# Designing a minibinder against an ArsR family regulator

The target is a DNA-binding transcriptional regulator of the ArsR family, from Thermomonosporaceae.

Target sequence: MPDQATGGPREAAQLGCGAAVEPPSEKLREFLKGLASEQRQQMLELFAGGVELTVGTVAERLGIGQSNASQQLALLRRGGLLTSRKDGKQVRYRVDTLAVERSLTELQNYLRTCCPPSDTGDG

Starting binder: SKKKLKKYLKELKKLFKKIDKTDEKGLVKIINKLAQIMIEFLEEMREDEEEGGNDELTKKIFIEFIRALTRALRKFLRFLR

Structure prediction before any mutation:
Amino acid sequence: MPDQATGGPREAAQLGCGAAVEPPSEKLREFLKGLASEQRQQMLELFAGGVELTVGTVAERLGIGQSNASQQLALLRRGGLLTSRKDGKQVRYRVDTLAVERSLTELQNYLRTCCPPSDTGDG
Amino acid sequence: SKKKLKKYLKELKKLFKKIDKTDEKGLVKIINKLAQIMIEFLEEMREDEEEGGNDELTKKIFIEFIRALTRALRKFLRFLR
């Protein structure tokens, strides 16, 4: 039978400070997953300044294969860090500033619930 | 404004230096502050898109933010084990 891969206590324990708090939303989890790789961190740095880059340019600058670059860029898009548009036959990526802003707000809200500023544990 | 952007960069660098020296509660505060700075920065960039193209400074802010946030989140996850 299947592994308990989704919606399990594992996600909550990973981000929940050990307390019994609600798990992070799907969008917040994808955002955090997007940031959980040193390679993707280096990739994101390429987009500084609001530039648009193709898969080929990203692959060249990082010295990685195009298939690998495409896969990593898709993870960053799924995480709401990048957005893409078609430009002829090419796909161009750029930072998705509104989605990043929303994800950061959600992260702040999540941390408030899982790691409250006081010991409020008095019951 | 360029003065405000330099303030963001200075604060990001200050927070980065604190990440390795803080406990869990301090780390949560750092993550919240990093998020707040970037939210404000992104809003400034949207409102001020034609203000003269301060691309080098905005690039530095984005890069420093990514480095600090990634490091802080990686450390935070180790507290959760």
């Amino acid at each position: 039978m299947p592994d308990q891969a989704t919606g399990g206590p594992r996600e909550a324990a990973q981000l929940g400070c050990g307390a019994a708090v609600e798990p992070p939303s799907e969008k917040l989890r994808e955002f955090l997953k997007g940031l959980a790789s040193e390679q993707r961190q280096q990739m994101l740095e390429l987009f500084a300044g609001g530039v648009e880059l193709t898969v080929g340019t990203v692959a060249e600058r990082l010295g990685i294969g195009q298939s690998n670059a495409s896969q990593q860029l898709a993870l960053l898009r799924r995480g709401g860090l990048l957005t893409s548009r078609k430009d002829g036959k090419q796909v161009r990526y750029r930072v998705d500033t509104l989605a990043v802003e929303r994800s950061l707000t959600e992260l702040q809200n999540y941390l408030r619930t899982c790691c409250p500023p006081s010991d409020t544990g008095d019951g | 404004s360029k003065k405000k952007l330099k303030k963001y960069l200075k604060e990001l660098k200050k927070l980065f230096k604190k990440i390795d020296k803080t406990d869990e509660k301090g780390l949560v505060k750092i993550i919240n502050k990093l998020a707040q700075i970037m939210i404000e920065f992104l809003e400034e960039m949207r409102e001020d898109e034609e203000e003269g193209g301060n691309d080098e400074l905005t690039k530095k802010i984005f890069i420093e933010f990514i480095r600090a946030l990634t490091r802080a989140l990686r450390k935070f996850l180790r507290f959760l084990r």

Every structure and outcome here is a computed prediction, and none comes from measurement.

Trial 1. The first replacement is Leu80→Met, near the end of the binder's third helix, where leucine rests on the target's Leu15. The modelled interaction gets weaker, and the starting design remains the current lead. Methionine only grazes target Tyr110. Elsewhere, binder Arg67 loses its salt bridge to target Glu45 and binder Arg74 meets target Glu38, so the cost may come from a wider shift in fit.

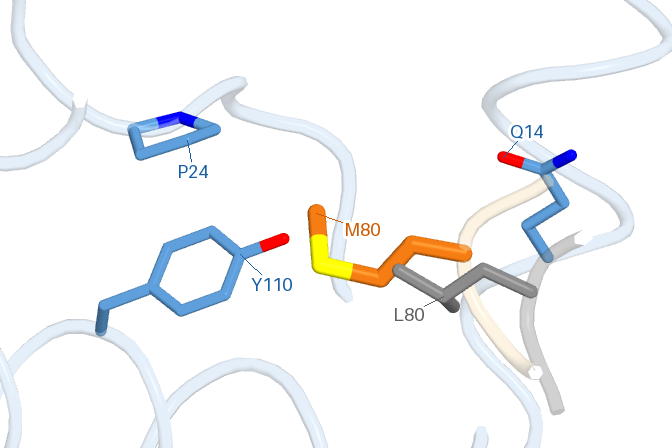
Leu80→Met near target Gln14, Pro24 and Tyr110, with the old binder laid onto the new pose, the old side chain gray, the new one orange and target residues blue. Here and below, any dashes link polar atoms that lie close in one sampled model; the text goes by what most predictions agree on, which may be fewer bonds.

Trial 2. Ile39→Asn, Phe62→Gly and Leu69→Tyr come together. Ile39, in the binder's second helix, touches target Glu101, Leu104 and Thr105. In the third helix, Phe62 covers target Ala48 and Val95, and Leu69 meets target Leu35. The set is predicted to be severely damaging. The binder cannot be placed reliably, plausibly because three hydrophobic contacts are disturbed at once and glycine tends to destabilize helices.

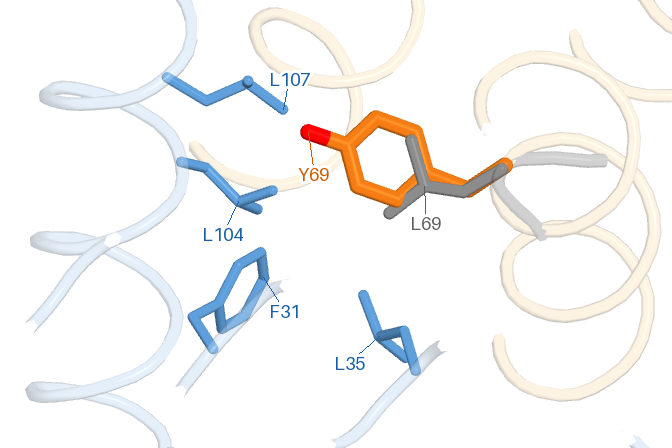
Leu69→Tyr laid onto the earlier design's pose, beside target Phe31, Leu35, Leu104 and Leu107.

Trial 3. The second helix receives Glu24→Phe and Gln36→Glu. Glu24 brushes target Cys17 and Cys115, while Gln36 hydrogen-bonds to target Gln108. This pair is predicted to be damaging. Phenylalanine settles against both cysteines, but the hydrogen bond disappears, as does binder Arg67's salt bridge. Which replacement is responsible is unclear.

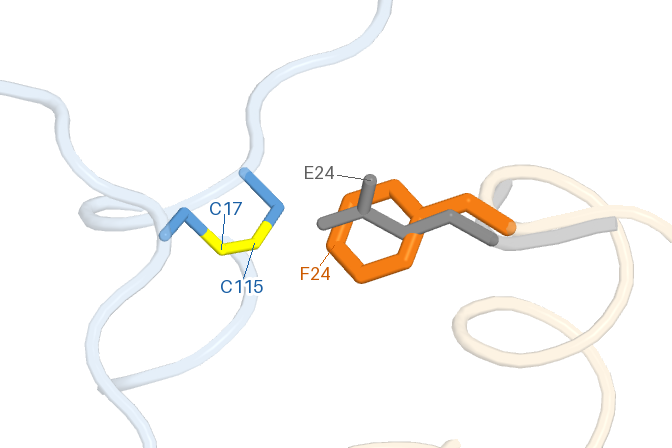
Glu24→Phe with target Cys17 and Cys115.

Trial 4. Phe65→Gln replaces a third-helix ring that lies against target Leu104. The result is a weaker modelled interaction. Glutamine finds no lasting partner, although binder Met38 gains a contact with target Val100. A polar amide is probably a poor substitute for a ring covering a leucine.

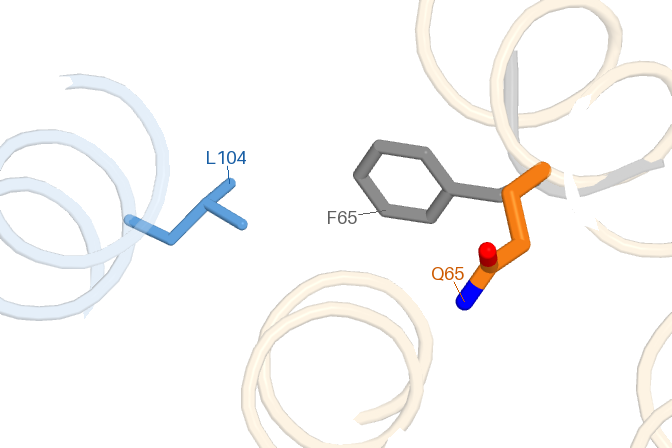
Phe65→Gln beside target Leu104.

Trial 5. Ile39→Met changes the binder's contact with target Glu101, Leu104 and Thr105, and Leu73→Tyr changes a third-helix contact with target Leu32. The modelled interaction gets much weaker. No dependable arrangement emerges. Tyrosine may be too bulky or polar for its site, though the flexible methionine could also contribute.

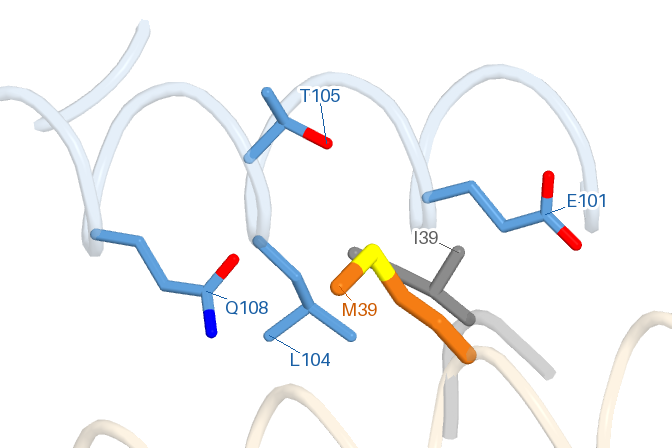
Ile39→Met among target Glu101, Leu104, Thr105 and Gln108.

Trial 6. Ile63→Ala, Phe76→Tyr and Leu80→Thr all fall in the third helix. Ile63 touches target Glu45 and Ala48, Phe76 touches target Leu111, and Leu80 touches target Leu15. Together they are predicted to be highly damaging. The binder's position becomes uncertain, perhaps because each replacement either removes nonpolar surface or adds a hydroxyl beside a target leucine.

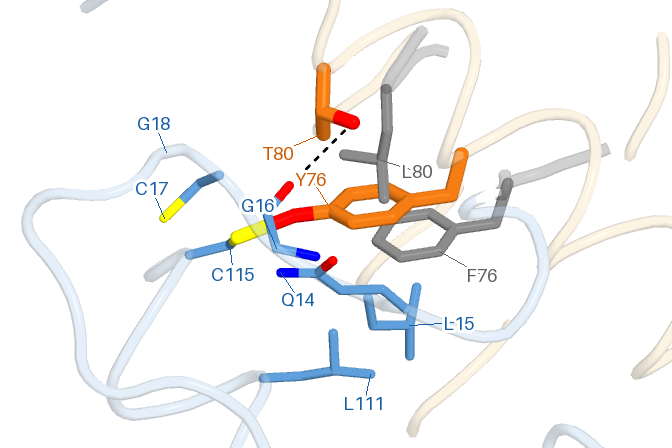
Phe76→Tyr and Leu80→Thr near target Leu15, Cys17, Leu111 and Cys115.

Trial 7. Leu73→Phe enlarges the side chain on target Leu32, while Leu77→Ile alters one with no consistent target contact. The modelled interaction weakens. There is no trustworthy placement to inspect, but both aromatic residues tried at binder position 73 now appear in poorer designs. That suggests limited room, although neither is tested alone.

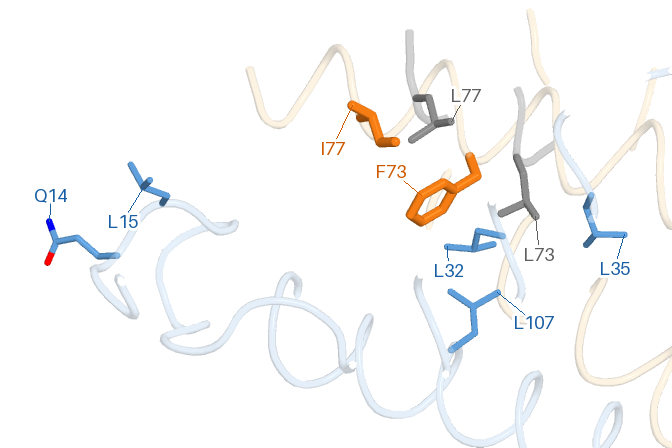
Leu73→Phe and Leu77→Ile with target Leu15, Leu32, Leu35 and Leu107.

Trial 8. Next come Ala35→Lys, Leu69→Gln and Leu73→Val. The binder's Ala35, in the second helix, sits against target Leu104 and Gln108, and its two leucines meet target Leu35 and Leu32, respectively. The combination is predicted to be very damaging. The new contacts cannot be established. A long, charged lysine and a polar glutamine seem ill suited to this leucine-rich surface, but the three effects cannot be separated.

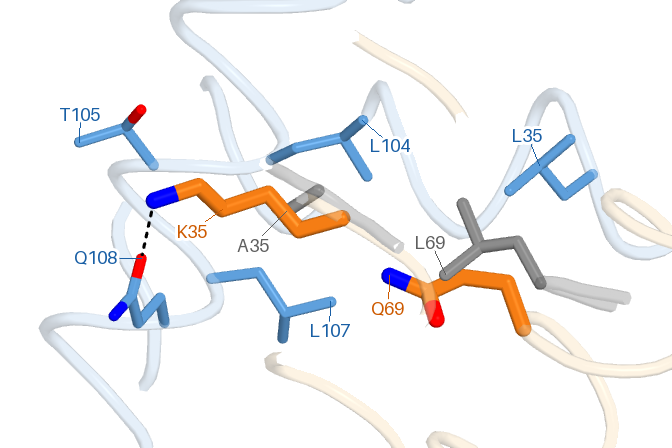
Ala35→Lys and Leu69→Gln among target Leu35, Leu104, Leu107 and Gln108.

Trial 9. Asn32→Met, in the second helix, is paired with Arg67→Lys, in the third. Asn32 hydrogen-bonds through its backbone to target Gln108, and Arg67 forms the salt bridge with target Glu45. The pair is predicted to be tolerated, with no clear gain, and is not kept. Methionine retains the backbone bond and lies along target Gln108, Leu111 and Arg112, while lysine only skims target Gln41 and Glu45. Either gain and loss cancel, or neither matters much.

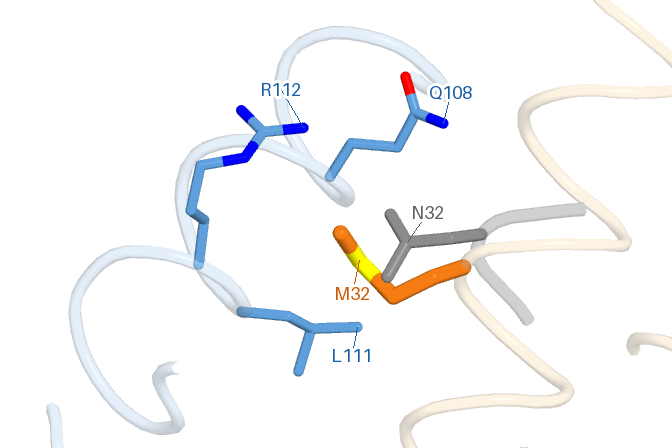
Asn32→Met beside target Gln108, Leu111 and Arg112.

Trial 10. Glu24→Gln and Leu42→Lys both alter the second helix. Glu24 lightly touches target Cys17 and Cys115, whereas Leu42 nestles among target Thr97, Val100 and Glu101. A far weaker modelled interaction follows, with no well-defined binding position. Lysine is the likelier cause, since burying its charge could cost more than nearby Glu101 repays, but it is not tested alone.

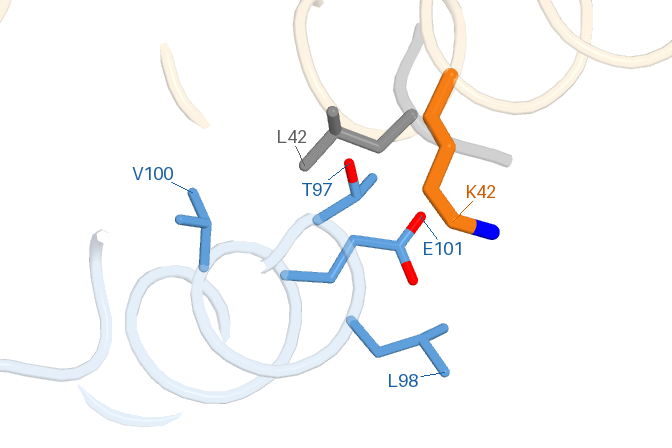
Leu42→Lys with target Thr97, Leu98, Val100 and Glu101.

Trial 11. The third helix takes Ile66→Val and Leu80→Arg, where the old residues touch target Gln41 and Leu15, respectively. The modelled interaction gets stronger, and this design becomes the current lead. Valine keeps the Gln41 contact and adds target Leu44, while arginine just reaches target Cys114 and Cys115. The smaller valine may let the helix seat better, though the gain belongs to the pair.

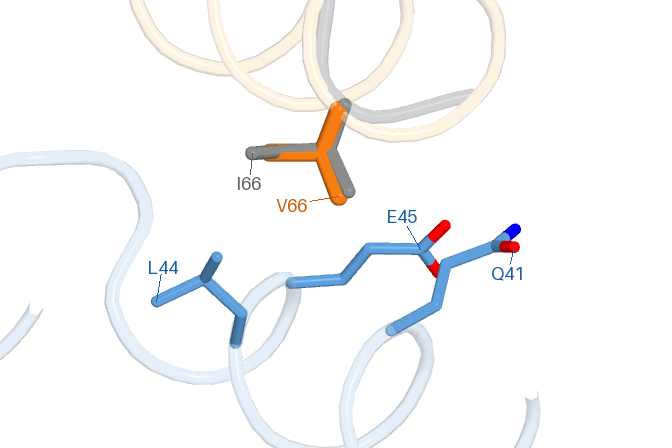
Ile66→Val facing target Gln41, Leu44 and Glu45.

Trial 12. Lys59→Glu, Leu69→Val and Thr70→Asp lie along the same helix. Lys59 rests on target Ala48 and Gly49, Leu69 on target Leu35, and Thr70 on target Gln41. These replacements are predicted to be strongly damaging. No reliable complex results. Two new acids may be unwelcome on a target surface carrying Glu38 and Glu45, and shortening binder Leu69 may leave a gap.

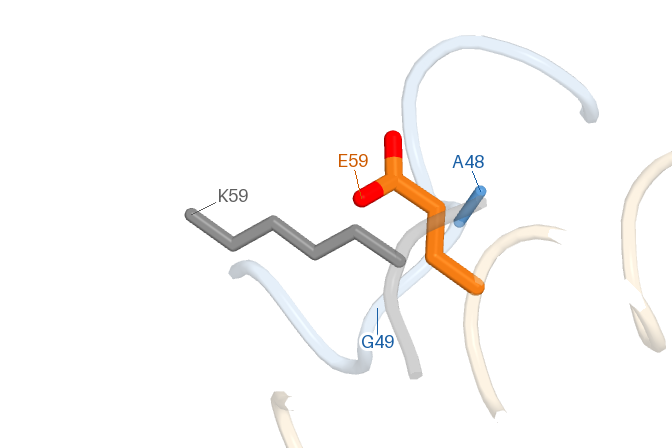
Lys59→Glu beside target Ala48 and Gly49.

Trial 13. Glu43→Arg reverses the charge of a second-helix residue lying close to the target's Glu101. It is predicted to be highly advantageous and joins the current lead. Arginine lies against Glu101 and forms a salt bridge with it. Binder Ile39 and Thr70 gain contacts with target Glu101 and Leu35, respectively, while binder Arg67 leaves target Glu45 and binder Arg74 loses a salt bridge to target Glu38. Relief of the repulsion between two neighboring acids is a likely reason for the gain.

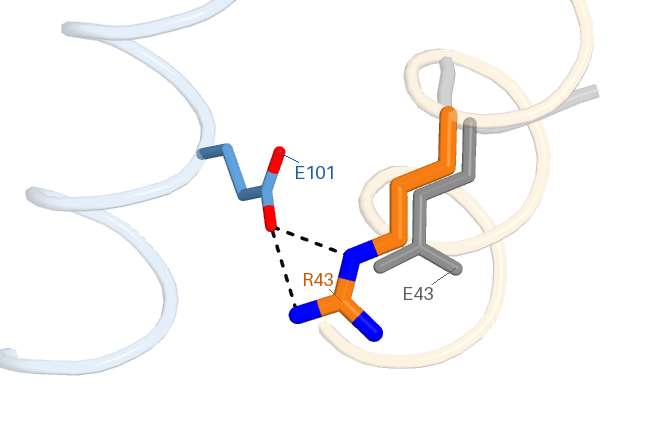
Glu43→Arg with target Glu101.

Trial 14. Thr70→Ser, Arg71→Lys and Leu73→Val cluster in the third helix. In the current lead, Thr70 touches target Leu35 and Gln41, Arg71 has no regular partner, and Leu73 touches target Leu32 and Leu107. The modelled interaction strengthens, and all three are carried forward. Serine stays against Gln41 and hydrogen-bonds to the backbone of target Leu35, lysine grazes Gln41, and valine contacts target Leu32 and Leu35. Binder Val66 gains target Glu45 and binder Arg74 gains target Ala36 and Ser37, while binder Phe62 and Phe76 lose target Leu44 and Cys115, respectively. Smaller side chains may let this stretch approach more closely. Val73 also appears in trial 8, which suggests that its companions there, or the different background, caused that loss.

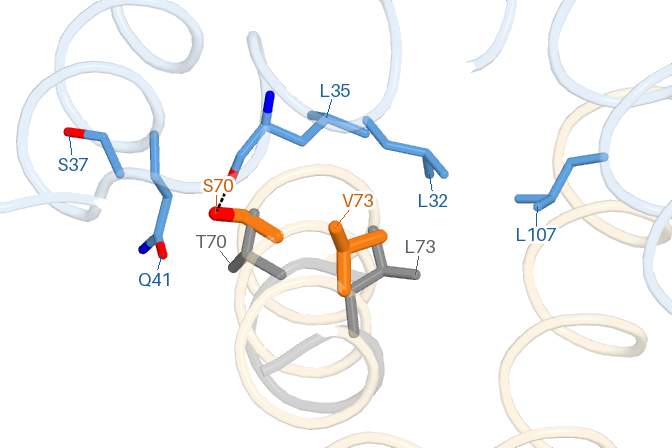
Thr70→Ser and Leu73→Val among target Leu32, Leu35, Ser37, Gln41 and Leu107.

Trial 15. Val28→Ile and Ile39→Val lengthen one second-helix side chain and shorten another. Val28 contacts target Leu111 and Cys115, and Ile39 contacts target Glu101, Leu104 and Thr105. The modelled interaction is essentially unchanged, so the current lead stays. Ile28 keeps the same partners, Val39 gives up Thr105, and binder Gln36 loses its hydrogen bond to target Gln108. Both sites seem to accept similar branched residues, and that bond appears dispensable here.

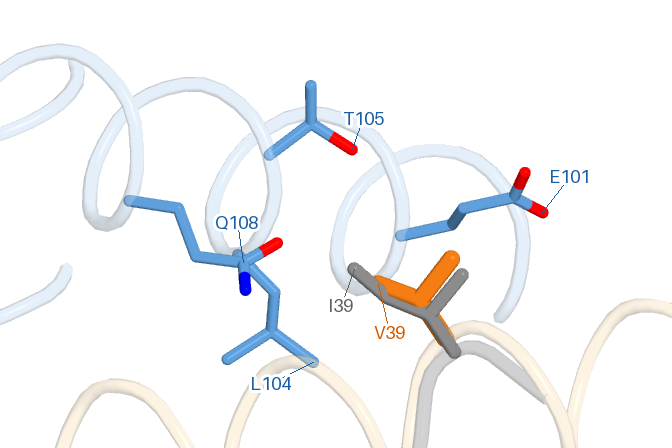
Ile39→Val near target Glu101, Leu104, Thr105 and Gln108.

Trial 16. Arg43→Tyr replaces the binder arginine that pairs with target Glu101. It is predicted to be tolerated, without enough change to be adopted. Tyrosine makes no persistent target contact, and binder Arg46 loses touch with target Leu98. Since the salt bridge can go at little predicted cost, the gain in trial 13 probably comes mostly from removing the glutamate.

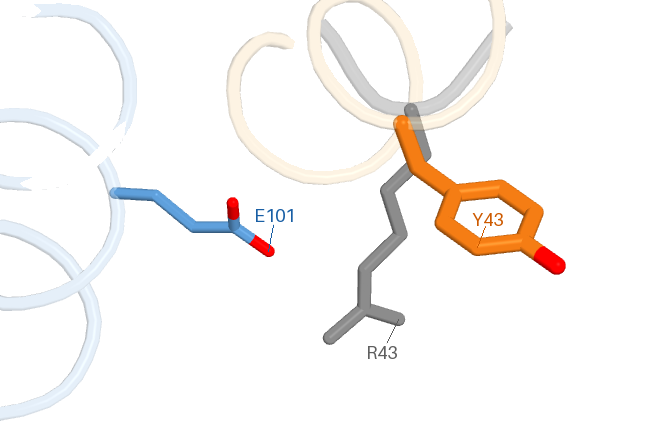
Arg43→Tyr with target Glu101.

Trial 17. Arg81→Leu alters the binder's last residue, which lies beyond the third helix and has no stable target contact. The modelled interaction stays about the same, and arginine is retained. Leucine finds no steady partner either, so this position probably contributes little.

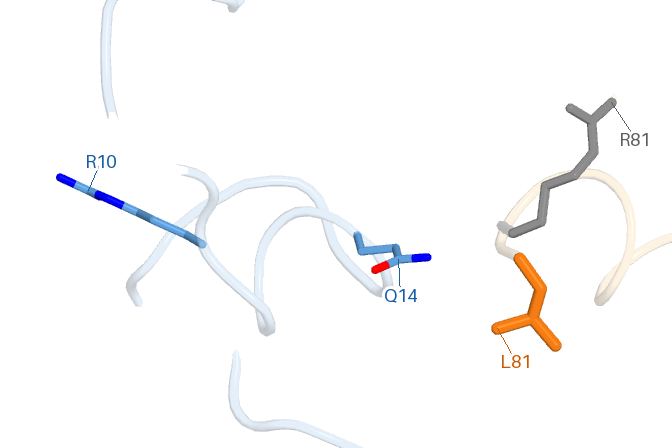
Arg81→Leu with target Arg10 and Gln14.

The best design overall comes from trial 14 and carries Glu43→Arg, Ile66→Val, Thr70→Ser, Arg71→Lys, Leu73→Val and Leu80→Arg. Its modelled interaction is far stronger than the starting design's, and its interface is predicted with confidence.

Final binder: SKKKLKKYLKELKKLFKKIDKTDEKGLVKIINKLAQIMIEFLREMREDEEEGGNDELTKKIFIEFVRALSKAVRKFLRFRR

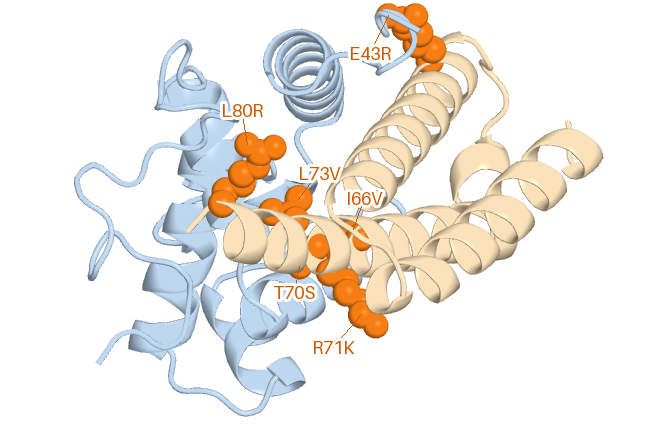
The whole final complex, with the target pale blue, the binder pale orange and the side chains that differ from the start as orange spheres.

The predictions favor a binder that presents a largely hydrophobic face across two helices. On the second helix, Val28, Ile31, Ala35, Met38, Ile39 and Leu42 cover the target stretch containing Val100, Leu104, Leu107 and Leu111. On the third, Phe62 meets target Ala48 and Val95, Phe65 meets target Leu104, Leu69 meets target Phe31 and Leu35, and Phe76 meets target Leu111. Of these, only Phe65 is tested alone, so the case for the others rests on contacts and combined replacements.

Near target Leu32, Leu35 and Gln41, the favored designs use compact side chains: valine at binder positions 66 and 73, and a serine at 70 that bonds to the target backbone. Beside target Glu101, which also pairs with binder Arg46, position 43 does well with either positive arginine or neutral tyrosine. Binder Arg80 ends up hydrogen-bonding to the backbone of target Gly16 and Cys17, though its own contribution is unresolved.

The predictions argue most directly against an acid at binder position 43 and a polar replacement for Phe65. More tentatively, they disfavor aromatic bulk at 73, lysine at 35 or 42, added acids at 59 and 70, and giving up the leucine at 69.